# Antibody design against an ArsR-type helix-turn-helix protein

The target is an HTH arsR-type domain-containing protein from Actinomycetota, or possibly one domain of it.

Target sequence: MTTPTGSDTALAAKLFRGFGDRTRLAILVEIADGEQRVTDLVERLGRSQSTISTHVACLRDCGLVDSRIEGRQVFYRVAFPEVIAMLKGAELLLTEIGHEVELCPNYGEVGER

Starting Fv, with heavy chain (HC) and light chain (LC) each numbered sequentially: VH: EVQLVQSGAEVKKPGASVKVSCKASGYNFTRASTYWVRQAPGQGLEWIGEILLIFDKINFNEKFKSRATLTVDTSTSTAYLELSSLRSEDTAVYYCARDPPGKYWGQGTLVTVSS VL: DIQMTQSPSSLSASVGDRVTITCKASQNVLYLVAWFQQKPGKAPKGLIYSATKLQSGVPSRFSGSGSGTDFTLTISSLQPEDFATYYCQQDLYTPATFGQGTKVEIK

Predicted structure:
Amino acid sequence: MTTPTGSDTALAAKLFRGFGDRTRLAILVEIADGEQRVTDLVERLGRSQSTISTHVACLRDCGLVDSRIEGRQVFYRVAFPEVIAMLKGAELLLTEIGHEVELCPNYGEVGER
Amino acid sequence: EVQLVQSGAEVKKPGASVKVSCKASGYNFTRASTYWVRQAPGQGLEWIGEILLIFDKINFNEKFKSRATLTVDTSTSTAYLELSSLRSEDTAVYYCARDPPGKYWGQGTLVTVSS
Amino acid sequence: DIQMTQSPSSLSASVGDRVTITCKASQNVLYLVAWFQQKPGKAPKGLIYSATKLQSGVPSRFSGSGSGTDFTLTISSLQPEDFATYYCQQDLYTPATFGQGTKVEIK
Repeated sequence: MTTPTGSDTALAAKLFRGFGDRTRLAILVEIADGEQRVTDLVERLGRSQSTISTHVACLRDCGLVDSRIEGRQVFYRVAFPEVIAMLKGAELLLTEIGHEVELCPNYGEVGER
Repeated sequence: EVQLVQSGAEVKKPGASVKVSCKASGYNFTRASTYWVRQAPGQGLEWIGEILLIFDKINFNEKFKSRATLTVDTSTSTAYLELSSLRSEDTAVYYCARDPPGKYWGQGTLVTVSS
Repeated sequence: DIQMTQSPSSLSASVGDRVTITCKASQNVLYLVAWFQQKPGKAPKGLIYSATKLQSGVPSRFSGSGSGTDFTLTISSLQPEDFATYYCQQDLYTPATFGQGTKVEIK
């Protein structure tokens, strides 16, 4: 890996690609409401434990989620309030341009798993 | 033009349930979030909960979570708040509202809980 | 829950006065604060969102400032129609708590 010398835009684009997974977004939305265990997320999202665990691990490794241990349980939470603010910004933006986003061929397909 | 029109006033006895409707028009209801606020007589504003349709998520004030149900009917563009096990302290005007916060409000629905 | 503490709880002012209302959050809420006006018997009306941004159709005598924990609503020249109770609200964390309100009365 070479020294980061390119535009700050490239780093930001990489961050936004990290948000671009439907399951990871759903996890972030859930834990923005409060910290949760993997078993709680499985119940709420209706996805397999292996799928949830993989995405939570990805989010933690990427610095968007952290954890705390209480006894034998691990609780996951959003690591920075800025993540919550980004989710709210995205929601408000989609209120305005969701139709255009849905129809525009320059975005990926809606509904990817 | 954006409008939120709520159902009419209700009088209930303690222990009953109430279901307040909030019919939206003038925007794409399926991409907007709806939230609920109440105000007891002479008191301030209290946030109850919200439905985030984009994210398929319902968030509650923990105070109401065990007694409140938030639903929508997208075919009629209507949001609903149901509050069960009513008590006299639930007497309030109940408002629906749309994001961004504070821009669009329903007219309010007075719910009176009395013996 | 985030506590939003407004000051003052009430005030009296004359038409033309500059009115300042403050709101302190119990923890950092970034810029996600809104201000509302409410007149008796009416629904609240949004004035400011995202701490500083004026809602459409709201007179320019209203302005907001602040970020983090300390927020201010200013009415630069109070008008007769500005008699109301004013609320702040944080909208970063659930529940999206309101301040206790500030009642503005004419002398």

All structures and binding outcomes here come from computational prediction, not from measurement.

## HC CDR2

HC I58 only grazes target D33. Could HC I58P give the binder a tighter hold on the target?

No, the predicted hold is looser, and the starting design remains the current lead. Proline makes no steady contact. LC T94 gains a hydrogen bond to target D33, but HC R31 loses its backbone hydrogen bond to target T95, and HC F55 leaves target L87. Proline restricts the backbone, so it may shift neighbouring residues out of position.

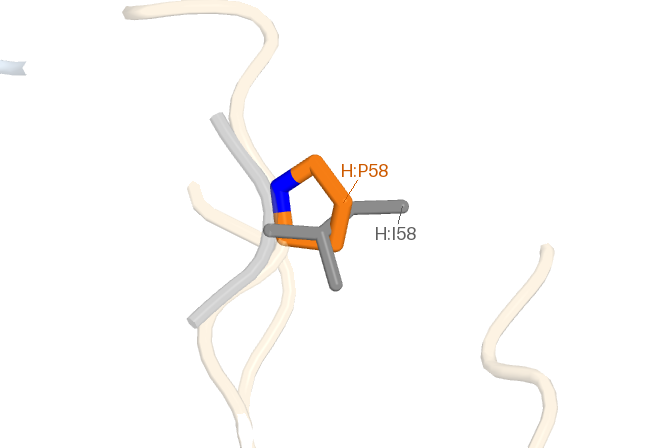
HC I58P, with no target residue near enough to draw; close-ups show the old side chain in gray, the new one in orange and target residues in blue. Throughout, dashed lines are the polar contacts of just the one model drawn; a bond that most other predictions lack is treated as absent in the text.

HC L52 rests against target E91. In which direction does HC L52R shift predicted affinity?

Upward, and this design becomes the current lead. Arginine keeps the packing and adds a salt bridge to E91, while HC N59 and LC T94 gain hydrogen bonds to target D33. Pairing with the glutamate's charge, which leucine cannot do, probably outweighs sitting near the positive target K88.

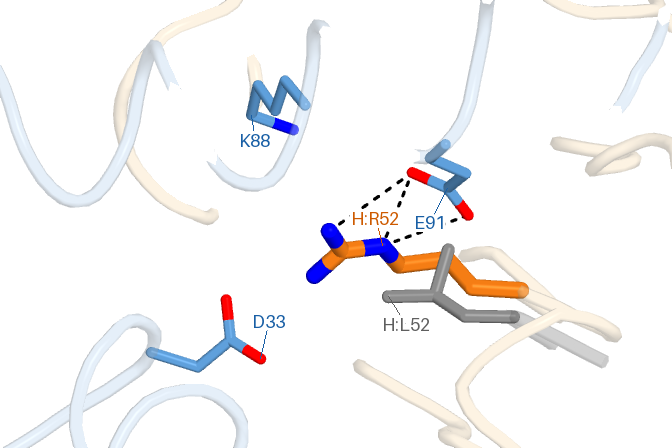
HC L52R with target D33, K88 and E91.

## The LC loops

LC T94, in CDR3, hydrogen-bonds to target D33. Is LC T94S predicted to outperform the current lead?

No, the two are on par in the model, and the lead is kept. Serine retains a hydroxyl but hardly reaches D33, while HC R98 gains a salt bridge to target E96. Either the lost bond matters little or the new pair offsets it.

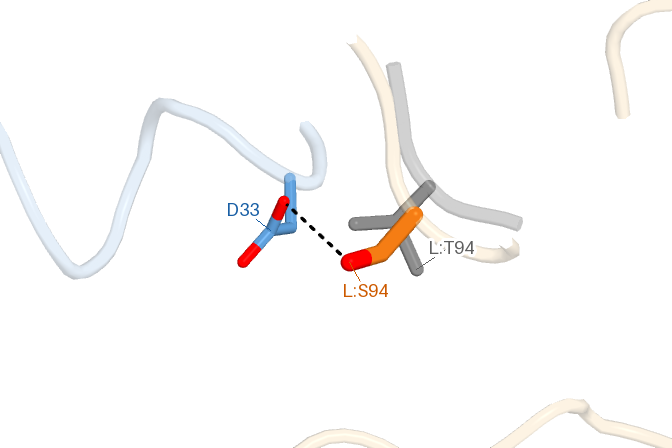
LC T94S with target D33.

LC L92, also in CDR3, lies against target I84 and A85. How would you characterise the impact of LC L92V on the modelled bound state?

It is destabilised, so leucine stays. Valine still meets I84 but loses A85, and a salt bridge gained between LC D91 and target K88 does not compensate. The shorter side chain seems unable to cover both nonpolar residues.

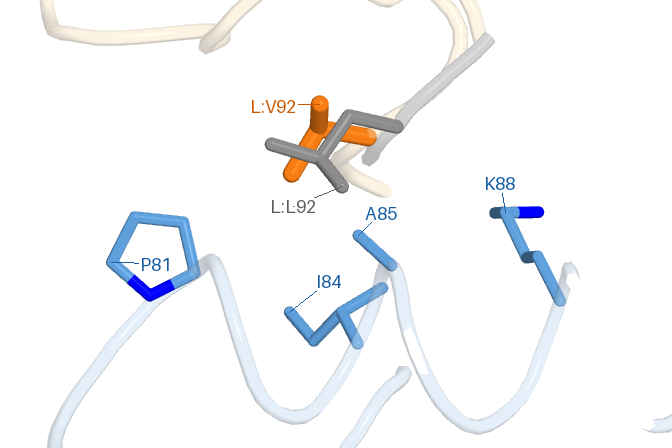
LC L92V with target P81, I84, A85 and K88.

LC L30, in CDR1, packs against target P81 and E82. Could LC L30D tighten the binder's hold?

No, the computed hold is looser, and the mutation is dropped. Aspartate gives up both packing contacts and places a negative charge near E82. Lost nonpolar contact and repulsion probably both contribute, even though LC L32 now reaches target K88.

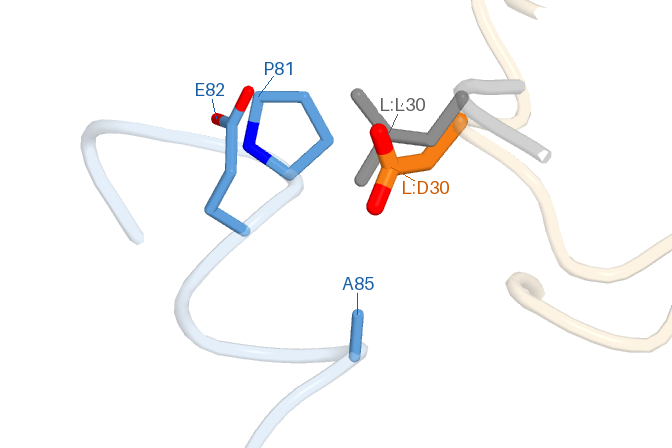
LC L30D with target P81, E82 and A85.

## Loops across both chains

HC P100 contacts target L92, LC L30 covers target P81 and E82, LC Y31 brushes target A85, and LC L92 covers target I84 and A85. Which way does predicted affinity move with HC P100V plus LC L30N/Y31M/L92Y?

Sharply downward, leaving the lead unchanged. The model finds no reliable bound arrangement, so there are no new contacts to interpret. Both LC leucines whose replacement hurt earlier are changed again, which is a plausible cause, but no single mutation can be blamed.

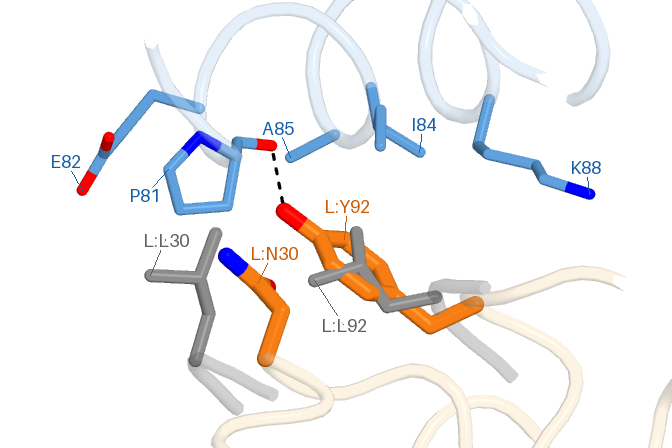
LC L92Y and L30N with target P81, E82, I84, A85 and K88.

HC R31 makes a backbone hydrogen bond to target T95, packs against target G98 and H99, and pairs with target E102. HC S33 hydrogen-bonds to target E91, while HC G102 and LC A96 have no steady contact. Does HC R31L/S33N/G102T plus LC A96S outperform the current lead?

Yes, it is predicted to bind better, and all four mutations pass into the new lead. HC L31 keeps T95 and G98 but gives up H99 and E102, and HC N33 still hydrogen-bonds to E91. The other two new residues make no steady contact. Elsewhere, HC P100 packs against E91 as HC R52 stops doing so, and target K88 gains packing from LC L32 and a salt bridge from LC D91. A closer fit around E91 and K88 may explain the gain, though the credit belongs to the group.

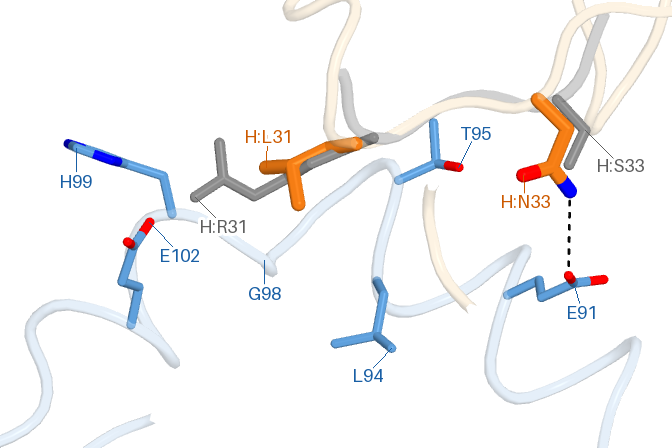
HC R31L and S33N with target E91, L94, T95, G98, H99 and E102.

HC N28, in CDR1, has no steady contact with the target. What does HC N28T do to the modelled bound state?

It is essentially unaltered, and the lead keeps asparagine. Threonine makes no steady contact either, as expected for an exchange of small polar residues outside the contact surface.

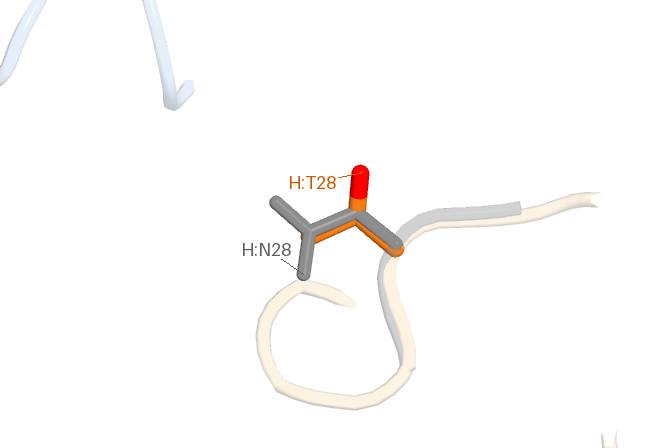
HC N28T, with no target residue near enough to draw.

HC F55, in CDR2, packs against target V29, L87 and E91. HC P101 skims target L92, while HC L53 and LC Q55 lack steady contacts. Could HC L53F/F55Y/P101A plus LC Q55D give a tighter hold?

No, the predicted hold stays similar, and none is adopted. HC Y55 keeps the ring's contacts, adds target L25 and hydrogen-bonds to the backbone of target L87. The other three positions remain marginal or out of contact. Tyrosine appears tolerated, but the contacts do not explain why its extra interactions bring no net gain.

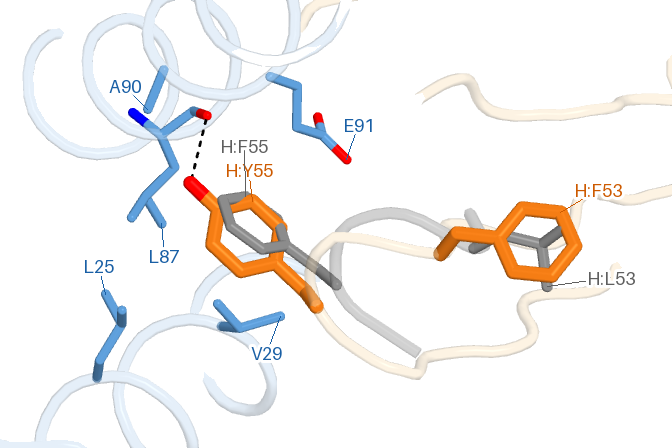
HC F55Y and L53F with target L25, V29, L87, A90 and E91.

HC L31 contacts target T95 and G98, and HC P101 skims target L92. LC L92 covers target I84 and A85, with LC Y93 also against I84. Where does HC L31N/P101R plus LC L92P/Y93F take predicted affinity?

Far downward, so the lead stands. HC N31 and LC F93 preserve their contacts, and HC R101 packs against target L92 and forms a salt bridge to target E96. However, LC P92 loses A85 and scarcely meets I84, and neighbouring LC D91 loses its backbone hydrogen bond to target K88. Proline disturbing LC CDR3 is a likely cause, consistent with the cost of valine there, but it is not tested alone.

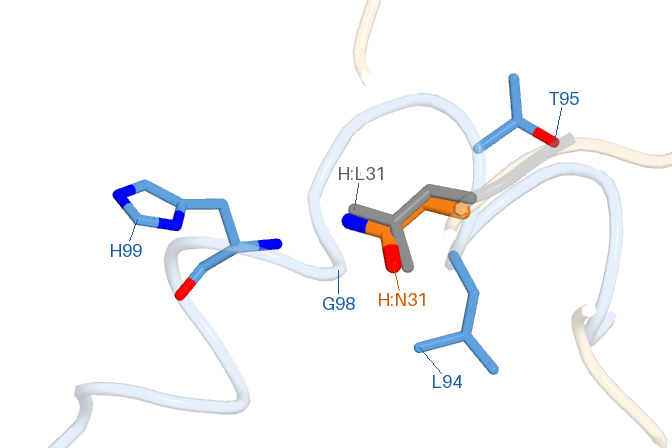
HC L31N with target L94, T95, G98 and H99.

## Around target E91

HC N33 hydrogen-bonds to target E91, and HC P101 lightly contacts target L92. HC D99 and LC K53 have no steady partner. Is HC N33D/D99S/P101A plus LC K53T expected to outperform the current lead?

No, it underperforms in the prediction and is set aside. HC D33 replaces the hydrogen bond with a negative charge beside E91, and HC L31 loses its bond to target T95. HC S99 and A101 only graze the target, and LC T53 makes no steady contact. Repulsion is the likeliest explanation: serine and asparagine can donate a hydrogen bond to glutamate, whereas charged aspartate cannot. The other mutations may also contribute.

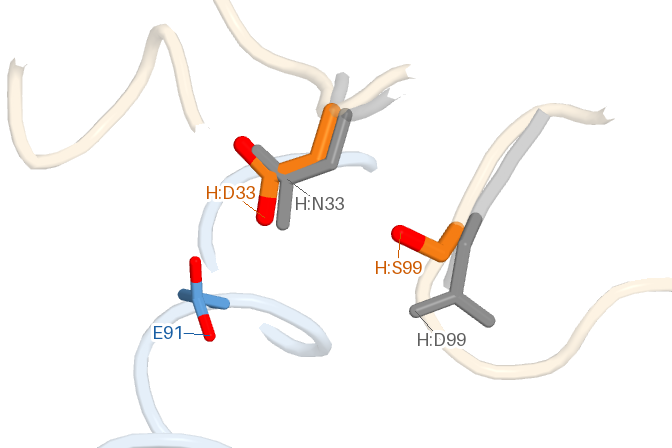
HC N33D and D99S with target E91.

In the current lead, HC R52 forms salt bridges to both target D33 and E91 and lies near target K88. How does the reversal HC R52L affect the modelled bound state?

It is destabilised, so arginine stays. Leucine loses both salt bridges and hardly contacts E91. HC L31 also loses its bond to target T95, and HC I54 slips off E91. New packing of HC F55 against target L25 and HC P100 against T95 does not make up the difference. Arginine is now favored by single mutations in both directions, which supports charge pairing as the reason.

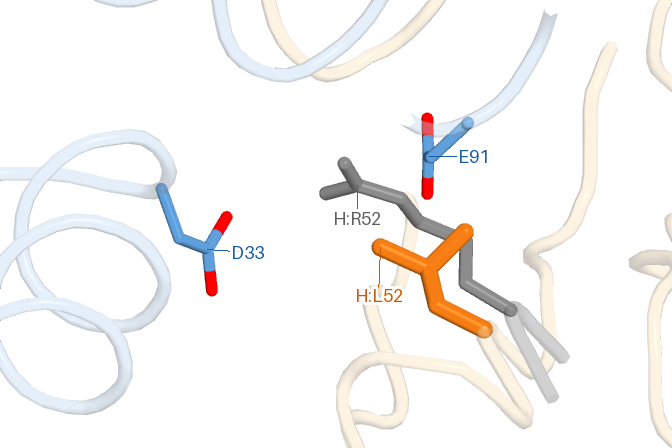
HC R52L with target D33 and E91.

HC L31 contacts target T95 and G98, HC I54 packs against target E91 and L94, and HC F55 covers target V29, L87 and E91. LC Y31 rests on target A85. Could HC L31F/I54V/F55S plus LC Y31L strengthen the hold?

No, the predicted hold is much looser, and the lead is retained. HC F31 adds target H99 and E102, but HC V54 only brushes its former partners, and HC S55 trades all the ring's packing for a hydrogen bond to E91. LC L31 and L32 both lose A85, and HC R52 loses its salt bridge to target D33. Shrinking several packing residues together probably costs more than the added contacts return.

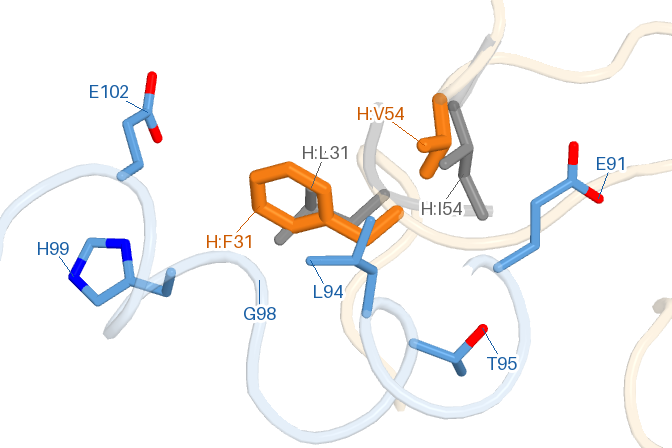
HC L31F and I54V with target E91, L94, T95, G98, H99 and E102.

HC R52 pairs with target D33 and E91, while HC K103 has no steady contact. LC Y31 rests on target A85, and LC D91 holds target K88 through a salt bridge and a backbone hydrogen bond. Which way does HC R52I/K103H plus LC Y31F/D91N shift predicted affinity?

Steeply downward, and nothing is carried forward. HC I52 merely packs against E91, and LC N91 keeps only the backbone bond. HC H103 and LC F31 have no steady contact. Hydrogen bonds from HC L31 to target T95 and HC N59 to target D33 also disappear. Removing charge pairs from both chains probably drives the loss, though only position 52 has separate evidence behind it.

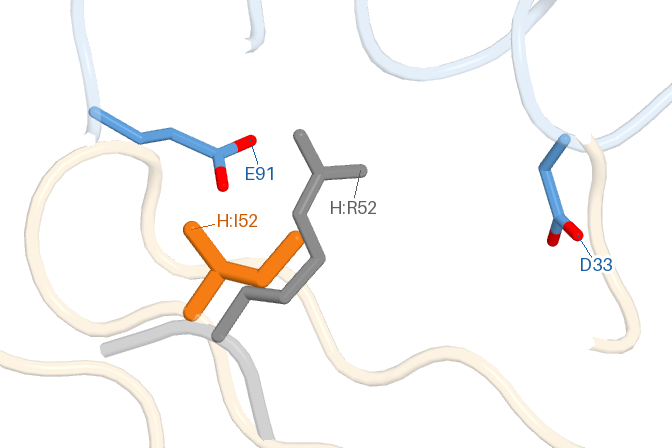
HC R52I with target D33 and E91.

## HC CDR3 and the surrounding loops

HC D99 makes no steady contact in the current lead. Does HC D99S alone outperform that lead?

No, predicted binding is on par, and aspartate is kept. Serine makes no steady contact either. This suggests that D99S did not drive the loss when it accompanied HC N33D, strengthening the suspicion against that aspartate.

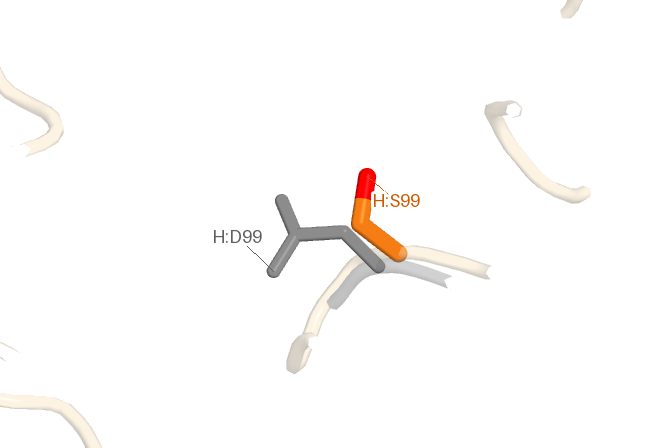
HC D99S, with no target residue near enough to draw.

HC N33 hydrogen-bonds to target E91, HC F55 covers target V29, L87 and E91, HC R98 grazes target T95, and LC Y31 rests on target A85. What is the impact of HC N33S/F55D/R98Y plus LC Y31R on the modelled bound state?

It is strongly destabilised, and the lead is unchanged. No dependable complex emerges, so any explanation rests on the lead's structure. HC F55D would put a negative charge against nonpolar V29 and L87 and beside acidic E91. That makes it a reasonable suspect, though the other three mutations cannot be cleared.

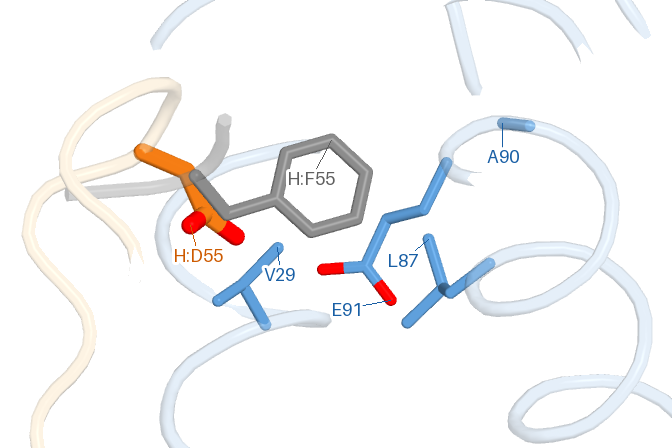
HC F55D, laid onto the earlier design's pose, with target V29, L87, A90 and E91.

## What the target wants from a binder

The best design overall carries HC R31L/S33N/L52R/G102T plus LC A96S. It is predicted to bind far better than the starting Fv, with moderate confidence in the modelled interface.

Its sequence: VH: EVQLVQSGAEVKKPGASVKVSCKASGYNFTLANTYWVRQAPGQGLEWIGEIRLIFDKINFNEKFKSRATLTVDTSTSTAYLELSSLRSEDTAVYYCARDPPTKYWGQGTLVTVSS VL: DIQMTQSPSSLSASVGDRVTITCKASQNVLYLVAWFQQKPGKAPKGLIYSATKLQSGVPSRFSGSGSGTDFTLTISSLQPEDFATYYCQQDLYTPSTFGQGTKVEIK

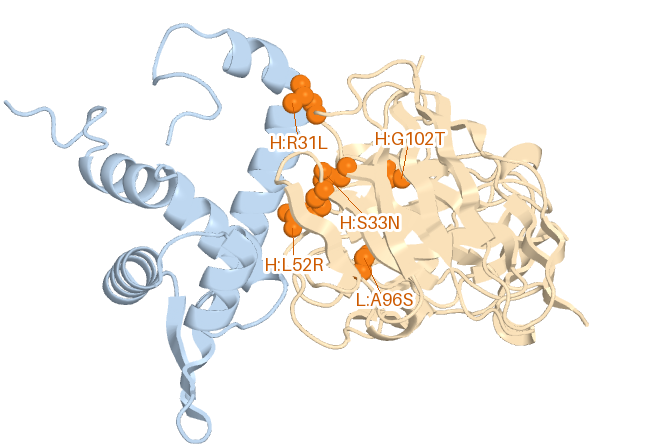
The whole final complex, with the target in pale blue, the binder in pale orange and side chains that differ from the start as orange spheres.

The predictions favor positive charges and hydrogen-bond donors facing target E91 and D33. Arginine at HC 52, which reaches both, has the clearest support. Asparagine or serine at HC 33 hydrogen-bonds to E91, while HC K57, HC N59 and LC T94 engage D33. Target K88 is met by the opposite charge, LC D91, although that residue is never tested alone.

Around these charges, the models favor nonpolar side chains large enough to cover the helix surfaces. Single mutations support leucine at LC 30, against target P81 and E82, and at LC 92, against target I84 and A85. Grouped mutations suggest keeping an aromatic ring at HC 55 for target V29 and L87, isoleucine at HC 54 for target E91 and L94, and tyrosine at LC 31 for target A85. HC 31 bonds to target T95 through its backbone and does so with several different side chains. HC N28T, HC D99S and LC T94S make little predicted difference.

The predictions argue against acidic residues beside target E82 or E91, against shrinking the packing residues, and against proline at HC 58 or, less certainly, LC 92. They also show that an added salt bridge or hydrogen bond need not improve a design, especially when existing packing is lost with it.